# Antibody Fv variants against a GST N-terminal domain-containing protein

The target was a GST N-terminal domain-containing protein from Gammaproteobacteria.

Target sequence: MSENYTLYQYESCPFCYRVRLFLDEAGITLQLKDTMMDQGAFVELIRGGGSPTVPCLRIEDSSGDVRWLYESLDIIKFLKERKNQGNGFVD

Starting Fv, numbered sequentially along each chain: VH: QVQLVQSGAEVKKPGASVKVSCKAFGYNFLGYLIHWVRQAPGQGLEWVGWIFPRYNVTNYAQKFQGRVTMTRDTSISTAYMELSRLRSDDTAVYYCARTYAGNMYMDIWGQGTMVTVSS VL: DIQMTQSPSSVSASVGDRVTIACRASESVSSRLNWYQQRPGKAPQLLIYAADRLESGVPSRFSGSGSGTDFTLTINSLQPEDFATYYCQQHYGLDFTFGGGTKLEIK

All structures and binding effects described here were predicted by computation, not measured.

## Variant 1

With tyrosine in place of VH Arg54, aspartate in place of VH Tyr55 and phenylalanine in place of VH Tyr100, predicted affinity decreased sharply, and the starting design was kept. Originally, VH Arg54 and Tyr55 had hydrogen-bonded to the target backbone within Thr35 to Asp38, and VH Tyr100 to that of Ser12. The variant could not be placed reliably, so disruption of those bonds was only a possible cause.

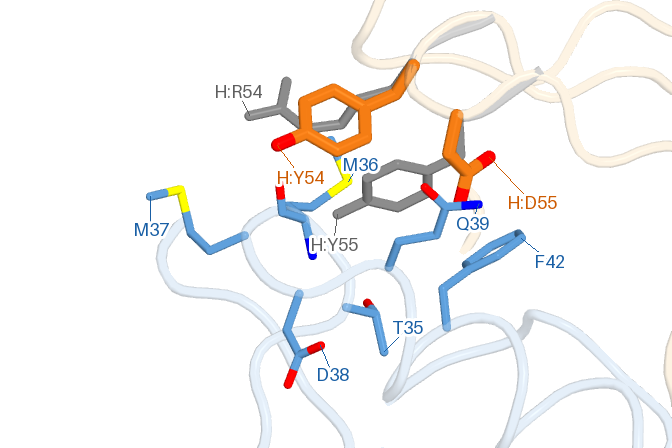
VH Tyr54 and Asp55 overlaid on the earlier pose near target Thr35 to Gln39 and Phe42, with old side chains gray, new ones orange and target residues blue. Throughout, dashed lines are the polar contacts of just the one model drawn; a bond that most other predictions lack is treated as absent in the text.

## Variant 2

Lysine in place of VL Tyr92 left computed binding about level and was not adopted. The tyrosine had only grazed target Ser51, and the lysine grazed Gly50 and Ser51, suggesting that neither contributed much. VH Tyr55 lost its hydrogen bond to the backbone of target Met37 without evident cost.

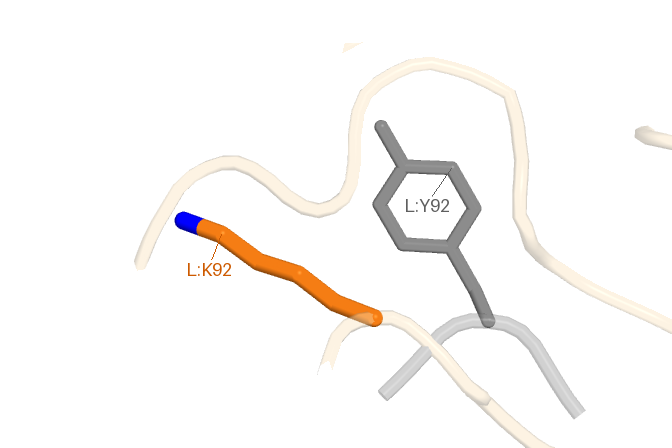
Lysine in place of VL Tyr92, with no target residue near enough to draw.

## Variant 3

Tyrosine in place of VH Leu33, tryptophan in place of VH Tyr55 and phenylalanine in place of VH Gly102 were expected to enhance affinity greatly. This became the best design so far.

Where glycine had offered little contact, VH Phe102 packed against target Tyr10, Cys13, Pro14 and Phe15, and its backbone hydrogen-bonded to Tyr10. VH Tyr33 reached target Phe42 as well as Pro52. VH Trp55 lay against target Met37 to Gln39 and Phe42, keeping only the Thr35 bond among the tyrosine's hydrogen bonds. Elsewhere, VL Arg32 gained hydrogen bonds to target Ser51 and Thr53. Broader aromatic coverage of nonpolar surface probably helped, although no single mutation could be credited.

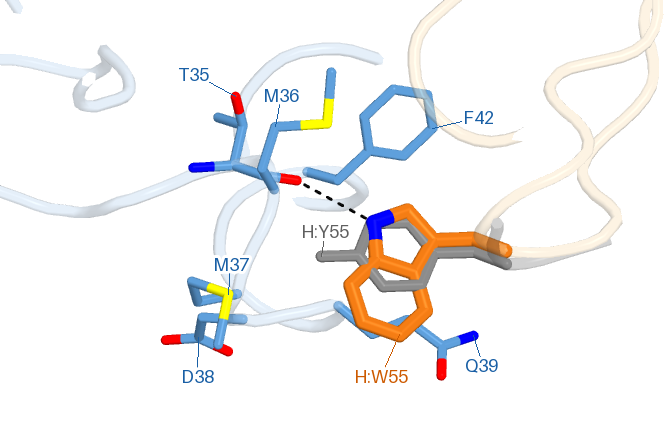
Tryptophan in place of VH Tyr55, beside target Thr35 to Gln39 and Phe42.

## Variant 4

Threonine in place of VL Gly93 was disfavored by the calculation and dropped. The glycine had brushed target Gly50 to Pro52, whereas the threonine made no lasting contact, and the VH Phe102 backbone lost its bond to target Tyr10. A branched residue may have shifted the fit in this setting.

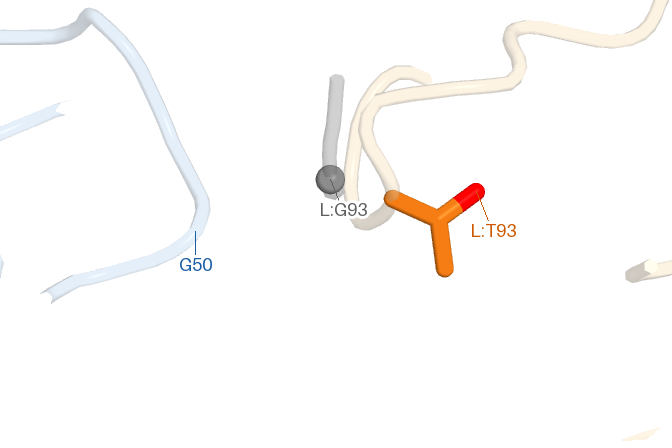
Threonine in place of VL Gly93, near target Gly50.

## Variant 5

This variant carried tryptophan in place of VH Arg54, leucine in place of VH Val57, tyrosine in place of VH Phe102 and threonine in place of VL Arg32. Computed binding went down steeply, and variant 3 stood. The new VH residues largely preserved the old contacts, apart from the backbone bond to target Tyr10. The short VL Thr32, however, lost arginine's hydrogen bonds to target Ser51 and Thr53, its packing against Tyr70 and its salt bridge with Glu71, making it the likeliest cause.

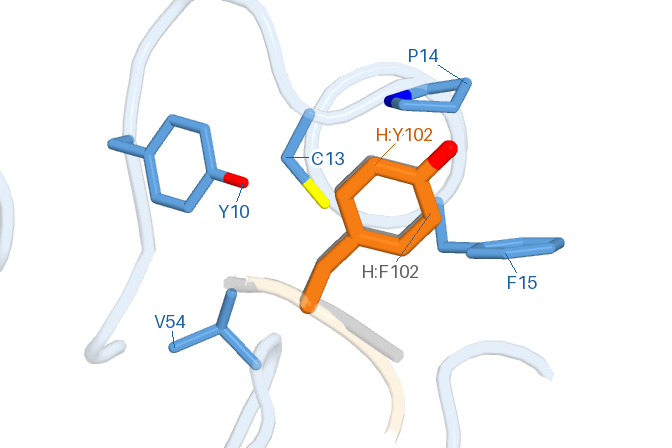
Tyrosine in place of VH Phe102, among target Tyr10, Cys13, Pro14, Phe15 and Val54.

## Variant 6

Glutamine in place of VL Arg32 was far inferior by the score and was discarded. Glutamine hydrogen-bonded to target Glu71 but could not form a salt bridge, and the contacts with Ser51, Thr53 and Tyr70 disappeared. This lone mutation suggested that the site needed arginine's combination of reach, positive charge and hydrogen-bond donors.

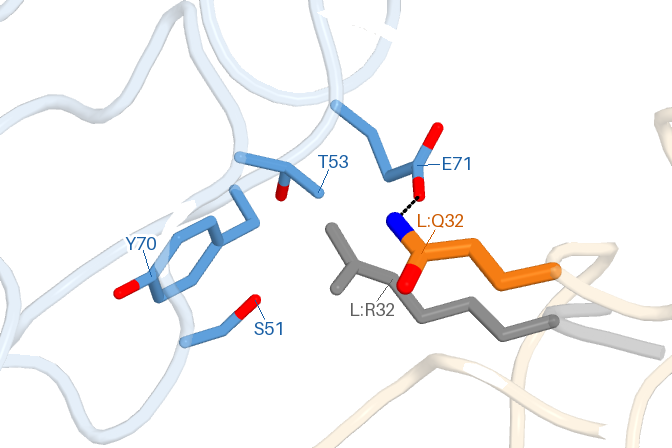
Glutamine in place of VL Arg32, with target Ser51, Thr53, Tyr70 and Glu71.

## Variant 7

VH received arginine in place of Tyr33, lysine in place of Arg54, glutamate in place of Val57 and isoleucine in place of Asn103. Predicted affinity decreased greatly, so none was kept. No dependable complex emerged to explain this. VH Tyr33 and Val57 had both rested on target Phe42, and charged replacements may have suited that nonpolar ring poorly.

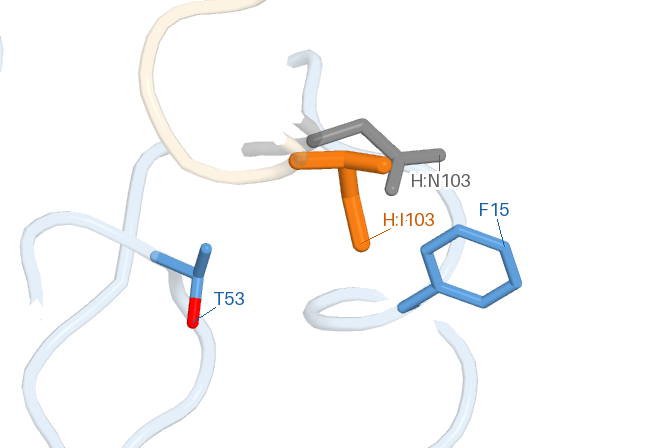
Isoleucine in place of VH Asn103, overlaid on the earlier pose near target Phe15 and Thr53.

## Variant 8

With proline in place of VH Ala101, computed binding went up, making this the best design so far. Proline retained the packing against target Tyr10 and added a hydrogen bond between its backbone and that of target Val54. VH Tyr33 gained a bond to the target Pro52 backbone, although VH Phe102 lost its contacts with target Tyr10. Proline restricts backbone motion and may have held the loop with its carbonyl facing the target.

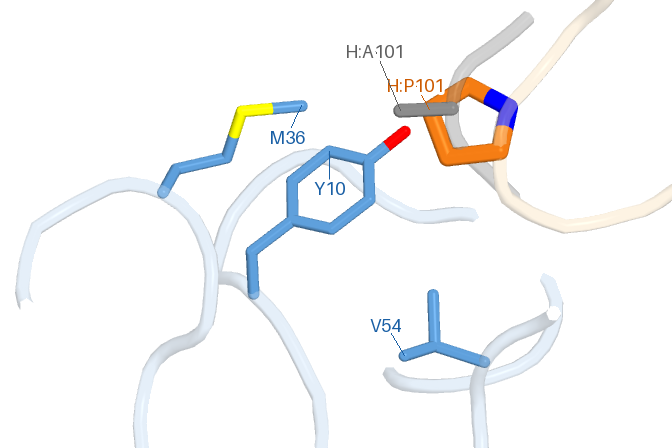
Proline in place of VH Ala101, with target Tyr10, Met36 and Val54.

## Variant 9

Phenylalanine in place of both VH Tyr33 and VH Trp55, isoleucine in place of VL Val29 and threonine in place of VL Gly93 were together expected to reduce affinity, and were set aside. Both phenylalanines kept their predecessors' packing but lacked donors for the bonds to the backbones of target Pro52 and Thr35. Backbone bonds to target Val54 and Gly50 also vanished, while VL position 29 stayed out of contact. Packing alone seemed unable to make up for the missing hydrogen bonds.

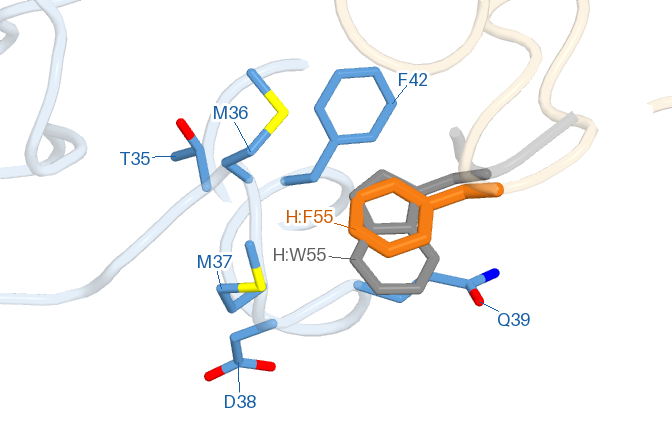
Phenylalanine in place of VH Trp55, beside target Thr35 to Gln39 and Phe42.

## Variant 10

Isoleucine in place of VH Phe52 was strongly disfavored by the calculation and rejected. The phenylalanine had packed against target Met36 and Phe42, and without it the binding geometry became uncertain. A smaller, branched side chain presumably could not replace the flat ring, despite also being hydrophobic.

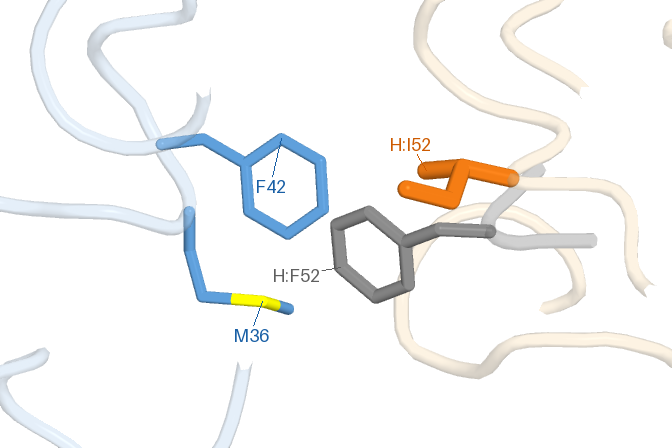
Isoleucine in place of VH Phe52, with target Met36 and Phe42.

## Variant 11

With threonine in place of VH Leu30, predicted affinity was essentially unchanged, and variant 8 remained the best design so far. Only a glancing contact with target Met36 was lost, consistent with a peripheral position.

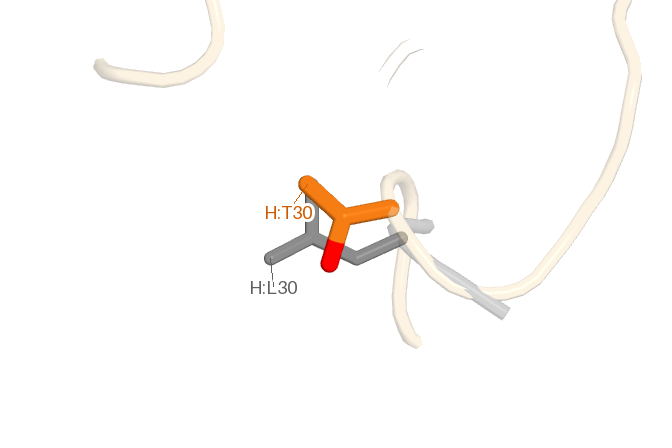
Threonine in place of VH Leu30, with no target residue within drawing range.

## Variant 12

VL received asparagine in place of Arg53, lysine in place of Tyr92 and threonine in place of Gly93. Computed binding held steady, and the set was not carried forward. VL position 53 made no stable contact either way, while VL Lys92 and Thr93 only skimmed the target's Gly50 to Pro52 loop. The contacts did not explain why Thr93 was tolerated here but costly in variant 4.

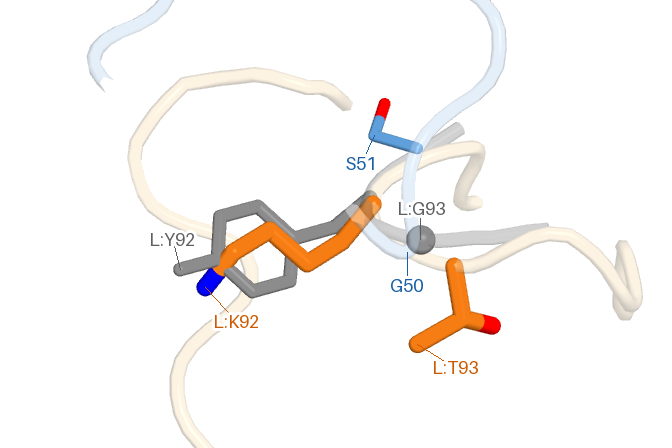
The VL Lys92 and Thr93 mutations, near target Gly50 and Ser51.

## Variant 13

Methionine in place of VH Tyr33, valine in place of VH Trp50 and glutamate in place of both VL Arg32 and VL Leu94 made a variant that was far inferior by the score. It was dropped, and gave no trustworthy binding arrangement. Charge reversal at VL position 32 could have repelled target Glu71, while the other mutations removed side chains that had covered target Phe42, Ile46 and Pro52.

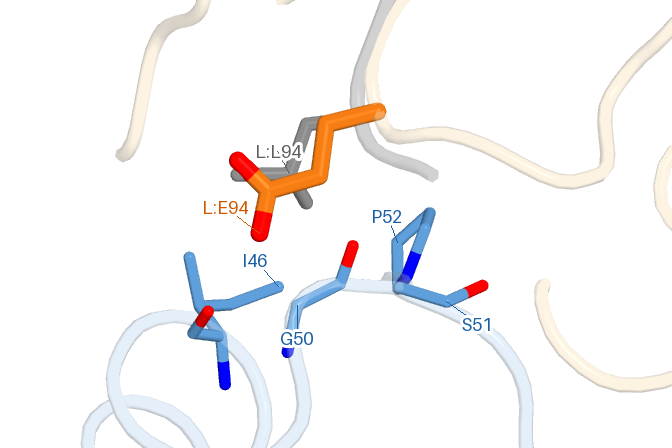
Glutamate in place of VL Leu94, overlaid on the earlier pose near target Ile46 and Gly50 to Pro52.

## Variant 14

This variant combined threonine in place of VH Leu30, methionine in place of VH Gly31, glycine in place of VH Met104 and lysine in place of VL Tyr92. Predicted affinity increased, and it became the best design so far.

VH Met31 packed against target Tyr10 and Met36, where glycine had scarcely reached Met36. VH Gly104 gave up methionine's packing against target Pro52 and Thr53, but VL Phe96 now met Pro52. The VL Lys92 backbone hydrogen-bonded to target Ser51, and VH Thr30 stayed marginal. Those last two mutations had each been neutral alone in earlier designs, which pointed toward VH positions 31 and 104 without isolating either.

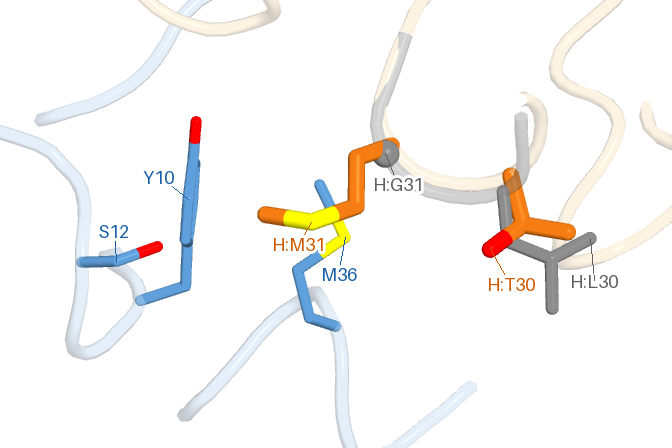
The VH Met31 and Thr30 mutations, with target Tyr10, Ser12 and Met36.

## Variant 15

With arginine in place of each of VH Tyr33, VL Gly93 and VL Leu94, computed binding went down sharply, and variant 14 was retained. VH Arg33 still touched target Pro52 but lost the bond to its backbone and the packing against Phe42. VL Arg94 kept its contact with target Ile46 and its backbone bond to Gly50, yet no longer packed against Gly50 or Ser51. VL Arg93 added no contact, and VH Pro101 lost its bond to target Val54. Bulky cations probably fitted this uncharged patch poorly.

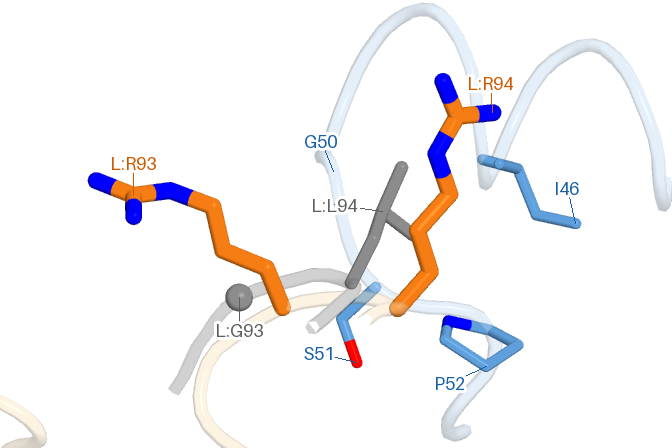
The VL Arg93 and Arg94 mutations, with target Ile46 and Gly50 to Pro52.

## Variant 16

Tryptophan in place of VH Phe102 was neither favored nor disfavored by the calculation and was not taken up. The larger ring kept target Cys13, Pro14 and Phe15 covered and reached Tyr10, while VH Pro101 lost contact with target Met36. The gain and loss may have cancelled.

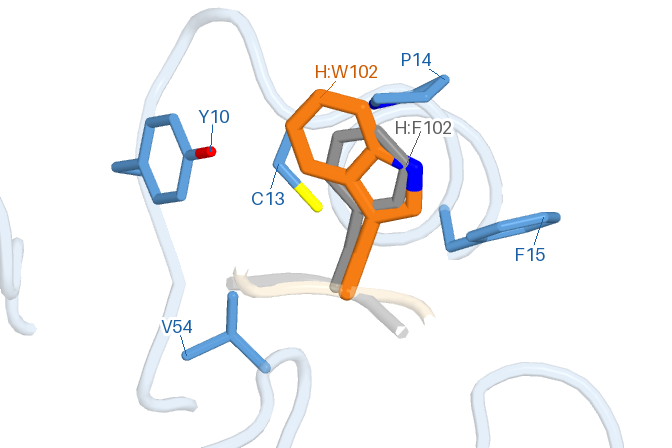
Tryptophan in place of VH Phe102, among target Tyr10, Cys13, Pro14, Phe15 and Val54.

## Variant 17

Serine in place of VL Asp52 made no appreciable difference to predicted affinity and was left out. Neither residue engaged the target consistently, so the lost charge probably mattered little.

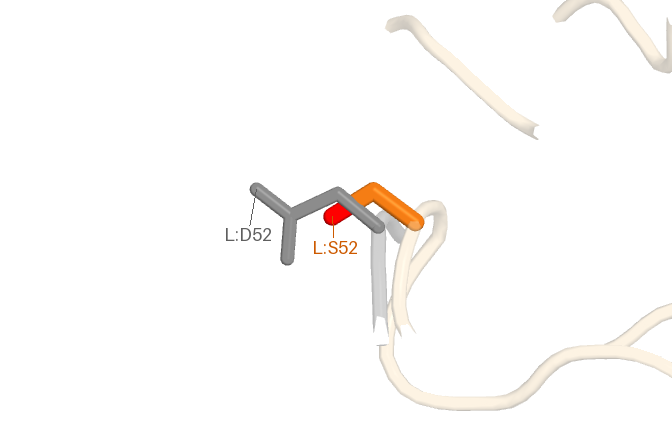
Serine in place of VL Asp52, with no target residue close enough to show.

## Final design and target preferences

Variant 14 was the best overall, with predicted affinity far above that of the starting design. It accumulated the mutations of variants 3, 8 and 14: VH Thr30, Met31, Tyr33, Trp55, Pro101, Phe102 and Gly104, and VL Lys92. Its interface was modelled with confidence.

Final sequence: VH: QVQLVQSGAEVKKPGASVKVSCKAFGYNFTMYYIHWVRQAPGQGLEWVGWIFPRWNVTNYAQKFQGRVTMTRDTSISTAYMELSRLRSDDTAVYYCARTYPFNGYMDIWGQGTMVTVSS VL: DIQMTQSPSSVSASVGDRVTIACRASESVSSRLNWYQQRPGKAPQLLIYAADRLESGVPSRFSGSGSGTDFTLTINSLQPEDFATYYCQQHKGLDFTFGGGTKLEIK

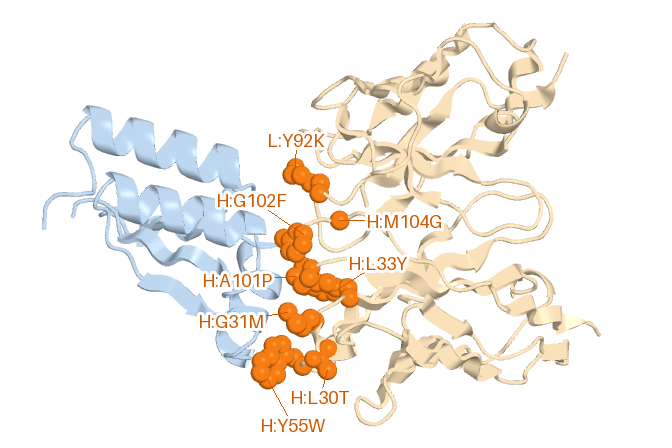
The final complex, with the target pale blue, the binder pale orange and side chains that differ from the start as orange spheres.

The predictions favored aromatic and nonpolar coverage of the target's hydrophobic surface. VH Tyr33, Phe52, Trp55 and Val57 surrounded target Phe42, and VH Met31 and Pro101 covered target Tyr10 and Met36. Phenylalanine or tryptophan at VH position 102 suited target Cys13 to Phe15. VH Trp50 and VL Leu94 met target Ile46, and VL Phe96 met target Pro52.

They also favored specific polar anchors, most clearly arginine at VL position 32 facing target Ser51, Thr53 and Glu71. Hydrogen-bond donors at VH positions 33, 54 and 55 engaged the target backbone, as did the backbones of VH Pro101 and VL Leu94.

The calculations argued against shortening or neutralizing VL Arg32 and against exchanging the VH Phe52 ring for isoleucine. Combined mutations also suggested avoiding charges at VH positions 33, 55 and 57 or VL position 94, and rings without donors at VH positions 33 and 55. Glycine was the safer choice at VL position 93, while lone mutations at the periphery offered no predicted gain.